# Design review: a minibinder for a bacterial nucleotidyl transferase domain protein

The target was a bacterial polymerase nucleotidyl transferase domain-containing protein.

Target sequence: MDKEKIIKILRDNRPLLARHHVRSLSVFGSVVRGKVGPSSDIDVLVEFEPGAAVGLFEFMRLKRELSELLGMEVDLGTPDALHPALRDDILREAVHVA

Starting binder: DEEELRRLLRQLRRKEELKRKIQELAEREERKFEESGELGSEEGEEADQLLWNIHMAVEYEPSDIRAKIREVRRAIAEAAQ

Predicted complex (target, then binder):
């Protein structure tokens, strides 16, 4: 599965993102660089709406739903969890999908 | 150097395993609250938020280690030129 198909699938499923209080979703990493193998995880950054009390139960549900939607394991993270040195590089290469 | 890279890779593996175990714990705890009908209860939401705080504290470390690995790999490649 290539980058364009992944982005289309995610964009076609905005109601799922809204159900989980997602403010923005981006893809990065090997998918964006075109280095996806059969065992590759899909690197996804999520930003939730301010004031949403998203806990780990909902975070894991979102991760599972995205993985099922794409048929590939999703490595879901938030920008706040990124080391600053990586954050700038990742945000520069990231493709905004929602 | 190569020794530093190997050390960082071992450290990354341990932290990724911890991250996975926290996620597995969260899935198990969610099922428990679901089965008891308490998923939306005060106790269920407190557990959910506590697990979130633990997840956030643990999630940063693999990213930090990956940044260090990137720098060490860059230094090794430059020395090989």
């Amino acid at each position: 599965m290539d980058k364009e198909k992944i982005i289309k699938i995610l964009r076609d499923n905005r109601p799922l993102l809204a159900r989980h209080h997602v403010r923005s979703l981006s893809v990065f990493g090997s998918v964006v660089r075109g280095k996806v193998g059969p065992s590759s995880d899909i690197d996804v950054l999520v930003e939730f709406e301010p004031g949403a009390a998203v806990g780990l139960f909902e975070f894991m549900r979102l991760k599972r739903e995205l993985s099922e939607l794409l048929g590939m394991e999703v490595d879901l993270g938030t920008p706040d969890a990124l080391h600053p040195a990586l954050r700038d590089d990742i945000l520069r290469e990231a493709v905004h999908v929602a | 150097d190569e020794e530093e890279l190997r050390r960082l890779l071992r450290q990354l593996r341990r932290k990724e395993e911890l991250k996975r175990k926290i996620q597995e714990l969260a899935e198990r705890e969610e099922r428990k609250f679901e089965e008891s009908g308490e998923l939306g209860s005060e106790e269920g939401e407190e557990a959910d938020q506590l697990l979130w705080n633990i997840h956030m504290a643990v999630e940063y470390e693999p990213s930090d280690i990956r940044a260090k690995i990137r720098e060490v790999r860059r230094a090794i490649a430059e020395a090989a030129q």

All structures and outcomes here were predicted rather than measured, and real binding may differ.

## A26F

A26F, in the binder's first helix, made the modelled interaction much weaker. Ala26 had rested against target Leu56, and the mutant could not be placed reliably on the target. A phenyl ring may be too large for a space that suited a methyl group. The starting design remained the incumbent.

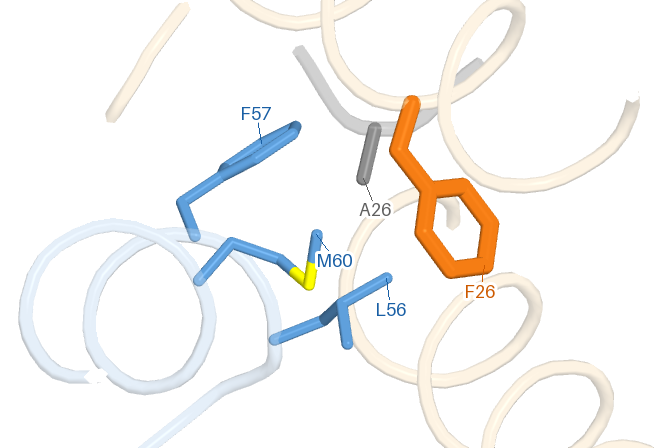
A26F beside target Leu56, Phe57 and Met60, with the old side chain gray, the new one orange and target residues blue. The close-ups each come from a single predicted structure, whose polar contacts are dashed; the text follows the consensus of the predictions, so the two can differ.

## E29L

Predicted affinity was lower with E29L, also in the first helix. Glu29 had lain against target Phe57. Leucine might seem a natural partner for that ring, but no dependable complex emerged to explain the loss. Possibly the position is partly exposed and prefers a flexible chain with a polar tip.

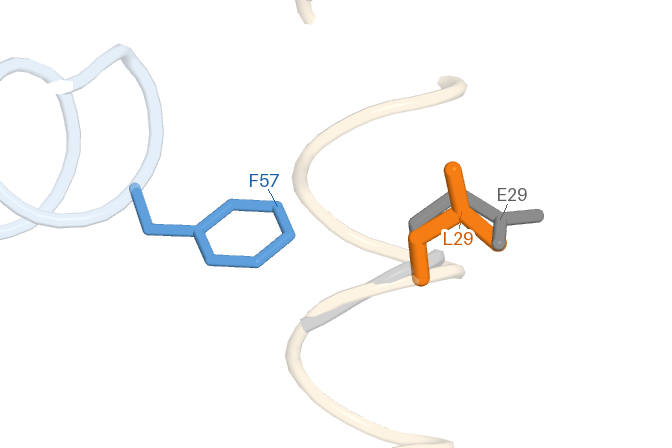
E29L next to target Phe57.

## D48N/A67H

The second-helix pair D48N/A67H raised predicted affinity, and this mutant became the incumbent. Asp48 had touched target Gly55 and Phe57 and hydrogen-bonded to the backbone of Leu56 and Phe57, where a target helix begins. Asn48 kept all of this, adding a backbone-to-backbone hydrogen bond with target Leu56 and a hydrogen bond to Glu58. A neutral amide plausibly suits that acidic neighbor better than a carboxylate does.

Ala67 had contacted target His83 and Leu86, whereas His67 met Ala85. Binder Arg66 gained target Leu86, binder Tyr60 left Pro84, and binder Glu45 came near the like-charged Glu58. Neither swap can be credited separately.

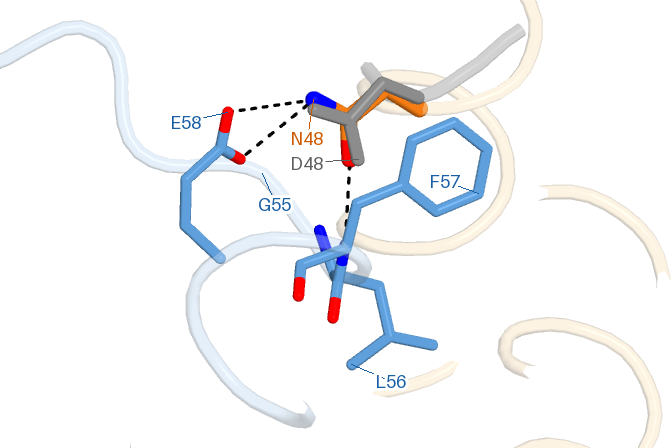
D48N among target Gly55, Leu56, Phe57 and Glu58.

## E30M/E59D

With E30M/E59D, one swap in each helix, the modelled interaction was much weaker than the new incumbent's. Met30 still touched target Phe57 but could not make Glu30's salt bridges to Arg61 and Arg64. Binder Glu27 also lost its bridge to target Arg64 and binder Met56 left Asp80, although binder Glu34 picked up Arg61. Asp59 touched target Ala81, as Glu59 had. Removing the charge at position 30 is a plausible cause, but the shorter acid at 59 may have contributed.

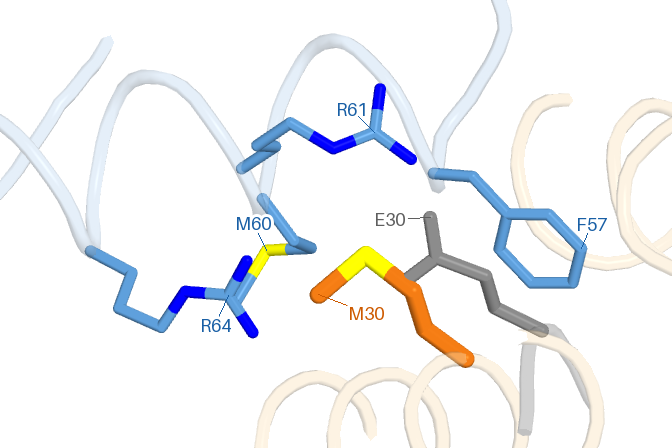
E30M with target Phe57, Met60, Arg61 and Arg64.

## L51V/Y60F

Predicted affinity fell sharply for L51V/Y60F, both in the second helix. In the incumbent, Leu51 leaned on target Leu56 and Phe57, and Tyr60 on the target's loop residues Leu82 and His83. The mutant's binding arrangement was uncertain. Valine's shorter reach, the missing tyrosine hydroxyl, or both could be responsible.

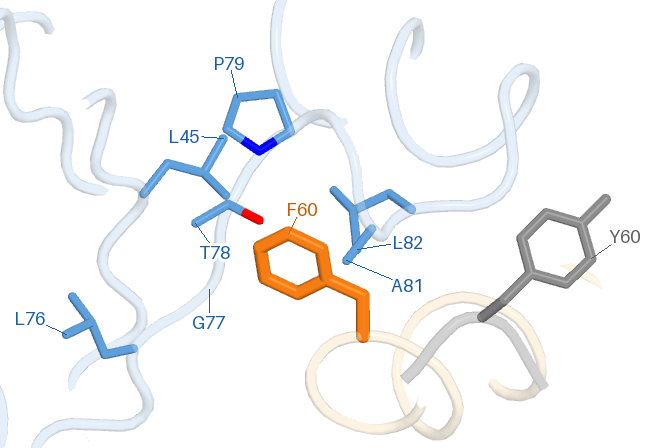
Y60F laid onto the earlier design's pose, near target residues including Thr78, Pro79, Ala81 and Leu82.

## L51G/E59V

L51G/E59V greatly weakened the modelled interaction. Glycine removed the side chain that had met target Leu56 and Phe57, while valine replaced the glutamate beside target Ala81. No trustworthy new contacts could be read. Both replacements favor helices less than the originals, so the second helix itself may have suffered.

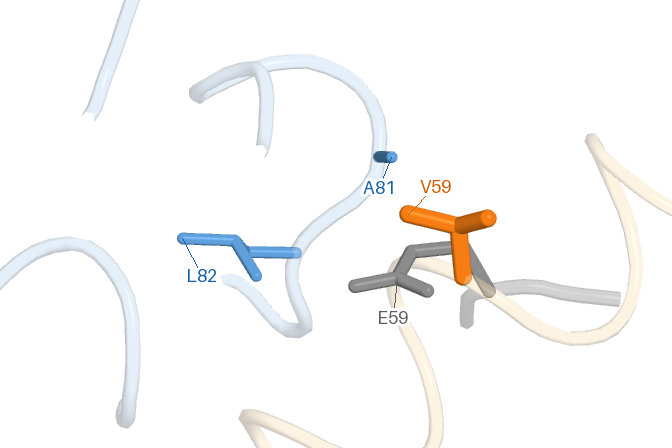
E59V superimposed on the earlier design's pose, with target Ala81 and Leu82.

## A26M/R70E

The mutant A26M/R70E had far lower predicted affinity. Its position on the target was unresolved, but the old contacts suggest liabilities in both swaps. Methionine added bulk where Ala26 met target Leu56. Arg70, late in the second helix, had lain along target Leu86 and formed a salt bridge with Asp89, an acid that glutamate would be expected to repel.

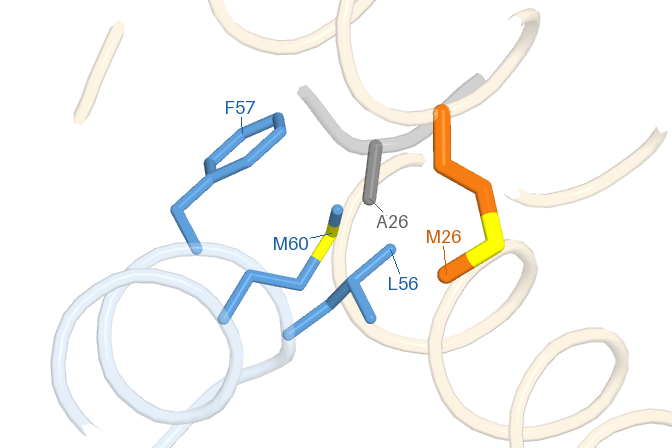
A26M beside target Leu56, Phe57 and Met60.

## A26Y/L39H

Combining A26Y with L39H left the modelled interaction much weaker, with no reliable docking arrangement. Tyrosine may have crowded target Leu56, as suspected for phenylalanine. Leu39, in the loop between the binder's helices, had covered part of target Phe57, and the more polar histidine could be a poorer partner there.

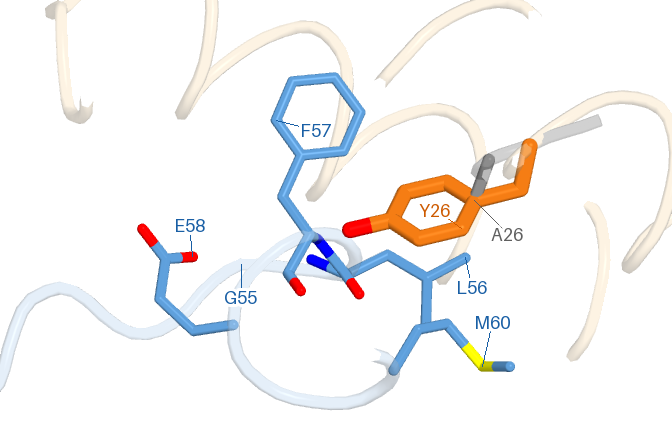
A26Y laid onto the earlier design's pose, with target Gly55, Leu56, Phe57, Glu58 and Met60.

## E27A/L39P

Predicted affinity was much lower for E27A/L39P. The incumbent's Glu27, in the first helix, had touched target Met60 and paired with Arg64, and alanine has neither its reach nor its charge. Proline may have reshaped the loop that held Leu39 against target Phe57. The complex was too uncertain to distinguish these explanations.

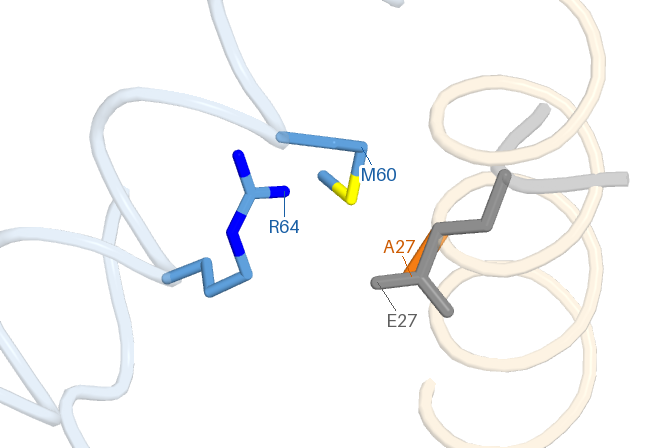
E27A with target Met60 and Arg64.

## N48G/D64L

N48G/D64L, in the second helix, weakened the modelled interaction. Gly48 kept only the backbone-to-backbone hydrogen bond with target Leu56, giving up asparagine's other hydrogen bonds and its contact with Gly55 and Phe57. Leu64 stayed against target His83 but lacked Asp64's hydrogen bond to it.

Binder Gln23 lost target Met60, and binder Glu27 lost Arg64. New contacts from binder Ala26, Ala47 and Gln49, to target Met60, Phe57 and the Ala53 backbone respectively, apparently did not make up for the missing polar interactions.

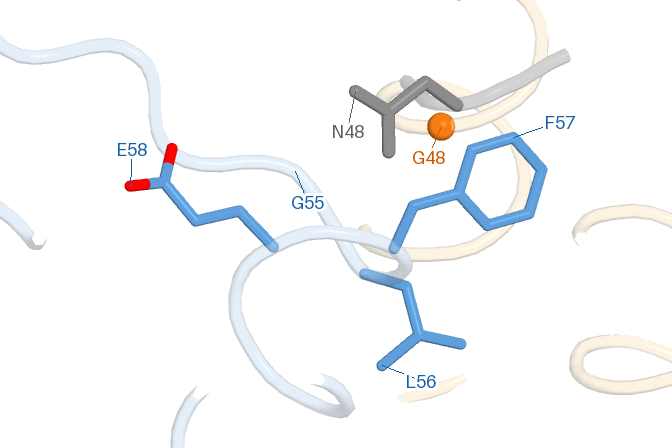
N48G among target Gly55, Leu56, Phe57 and Glu58.

## A26D/N48Q

A large drop in predicted affinity followed A26D/N48Q, and the mutant found no convincing placement. Aspartate put a charge where Ala26 had met the hydrophobic target Leu56. Glutamine retained Asn48's amide, but its extra methylene may have carried that group out of register with the target backbone and Glu58.

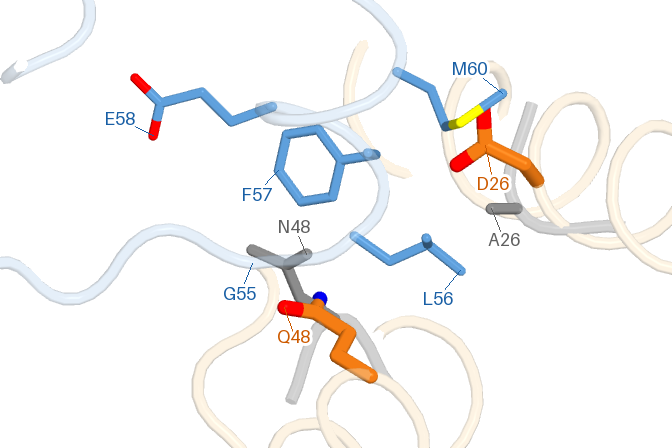
N48Q and A26D with target Gly55, Leu56, Phe57, Glu58 and Met60.

## Q49V/Y60L

The modelled interaction got weaker with Q49V/Y60L, both in the second helix. Gln49 had only grazed target Val54 and Gly55, and Val49 made no consistent contact. Leu60 merely brushed target Ala81, Leu82 and His83, where tyrosine had sat firmly against the latter two. Binder Asp64 lost its hydrogen bond to target His83, binder Arg66 left Leu86, and binder His67 shifted from Ala85 to His83 and Leu86. Poorer coverage of the target loop seems the likelier cause, though Y60L was not isolated.

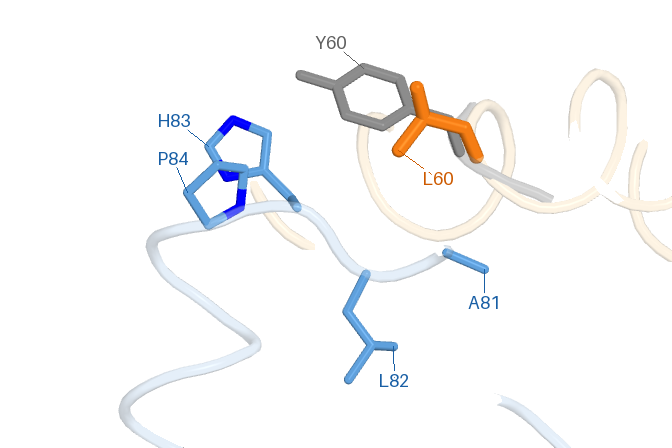
Y60L near target Ala81, Leu82, His83 and Pro84.

## F33Y

F33Y, late in the first helix, left predicted affinity essentially unchanged, and the incumbent stayed. Either ring sat against target Phe57, suggesting room for the hydroxyl but little use for it. Elsewhere, binder Tyr60 lost target Leu82, binder Asp64 lost its hydrogen bond to His83, and binder Arg70 approached the like-charged target Arg33.

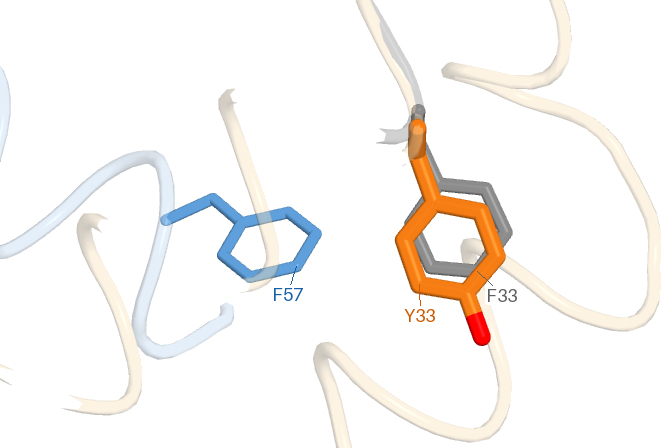
F33Y next to target Phe57.

## F33M/H67G

For F33M/H67G, predicted affinity was lower. Met33 preserved the contact with target Phe57, while Gly67 gave up histidine's contact with target Ala85 and only skimmed Leu86. Binder Tyr60 regained target Pro84. The cost could reflect the loss of ring-to-ring packing, a glycine loosening the second helix, or both.

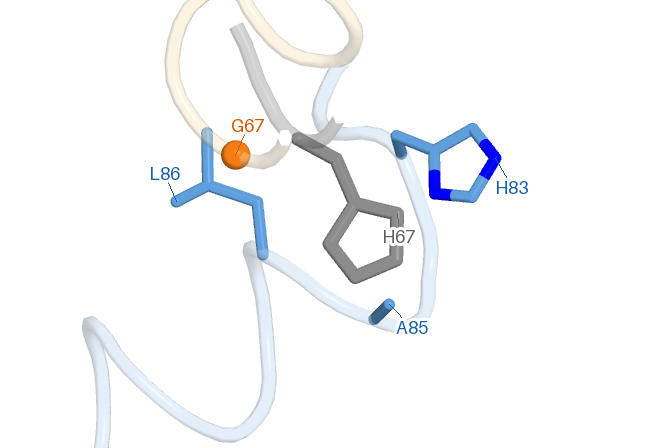
H67G with target His83, Ala85 and Leu86.

## A26N/H55N

A26N/H55N gave a much weaker modelled interaction. Ala26 and His55 had approached target Leu56 from different binder helices, with His55 also touching target Phe59. The mutant's own contacts could not be established, but polar amides are plausibly a poor match for this hydrophobic patch.

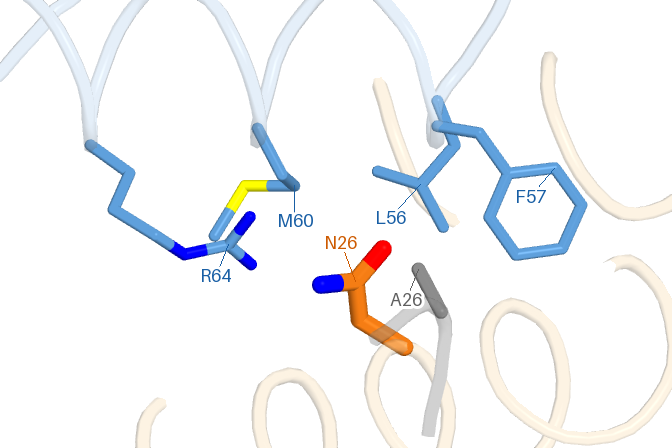
A26N beside target Leu56, Phe57, Met60 and Arg64.

## E30D

The modelled interaction got stronger with E30D, which joined D48N/A67H in the incumbent. Asp30 retained the contact with target Phe57 and the salt bridge to Arg61, but both it and binder Glu27 lost their bridges to target Arg64. Binder Leu51 also left target Phe57. Meanwhile binder His67 gained target His83, and binder Glu45 moved away from Glu58.

These contacts do not clearly explain the gain. Read alongside the methionine mutant, they suggest that an acid here facing target Arg61 matters more than reaching Arg64.

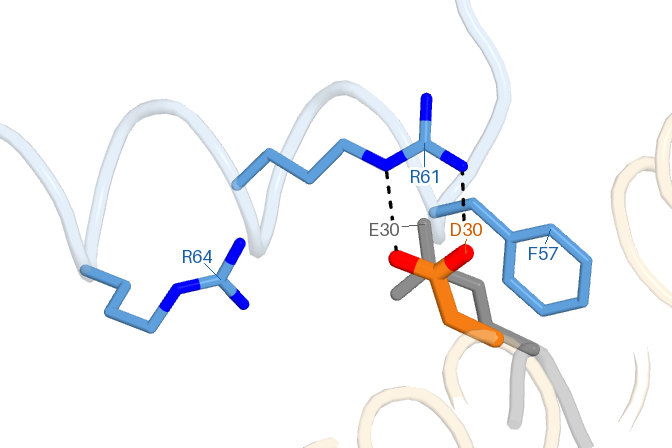
E30D with target Phe57, Arg61 and Arg64.

## Q23M/E38L

Against that incumbent, Q23M/E38L had much lower predicted affinity. Gln23, in the first helix, had rested on target Met60, while Glu38 in the binder's loop had no lasting target contact. With no credible complex for the mutant, the result is unexplained, though added hydrophobicity evidently did not guarantee a gain.

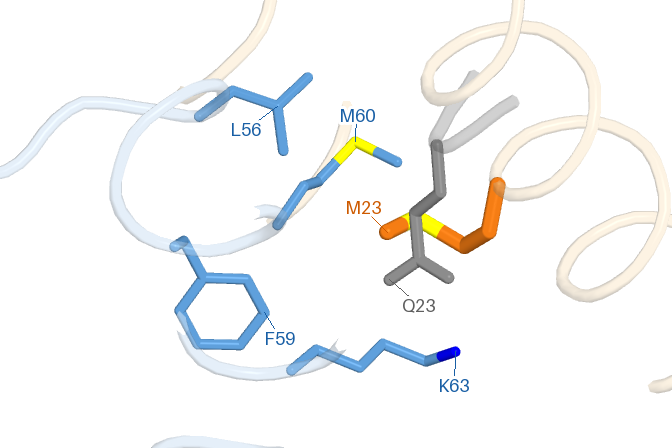
Q23M near target Leu56, Phe59, Met60 and Lys63.

## E29K/E59A

Predicted affinity was higher for E29K/E59A, and both swaps were kept. Lys29 lay against target Phe57 as glutamate had, consistent with a preference for a long, polar-tipped chain over leucine. Ala59 made only glancing contact with target Ala81. Alanine favors helices more than the aspartate and valine tried there, which may have helped, but the contacts do not reveal which swap mattered.

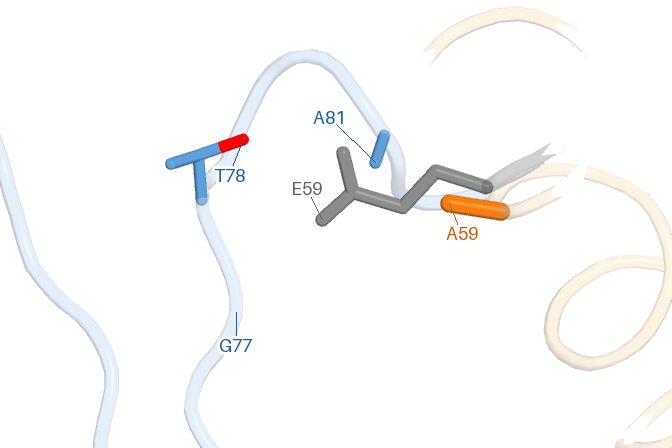
E59A beside target Gly77, Thr78 and Ala81.

## E29K/E30D/D48N/E59A/A67H

The best design overall carried these five swaps. Its predicted affinity was much higher than the starting binder's, and its interface was modelled with confidence.

Final binder: DEEELRRLLRQLRRKEELKRKIQELAERKDRKFEESGELGSEEGEEANQLLWNIHMAVAYEPSDIRHKIREVRRAIAEAAQ

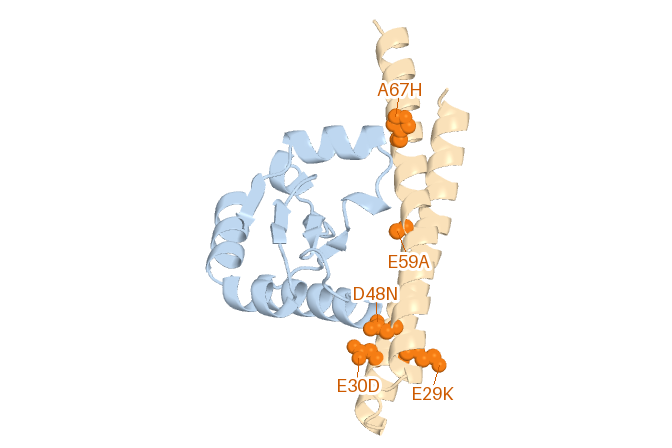
The whole final complex, with the target pale blue, the binder pale orange and side chains that differ from the start as orange spheres.

The predictions favor a binder that encloses target Leu56 and Phe57. Binder Ala26, Leu51, Trp52 and His55 surrounded the leucine, while Lys29, Asp30, Phe33 and Leu39 met the ring. Single swaps supported alanine over phenylalanine at 26, a polar-tipped chain over leucine at 29, the shorter acid at 30 facing target Arg61, and either phenylalanine or tyrosine at 33. Trp52 was never varied.

Paired swaps, less conclusively, favored asparagine at binder position 48 to hydrogen-bond at the start of the target helix, alanine at 59, Tyr60 and His67 against target His83, and Arg70 opposite target Asp89. The predictions argue against larger residues at 26, glycine at helical contact positions, shortening Leu51, histidine or proline at 39, and reversing the charge of Arg70.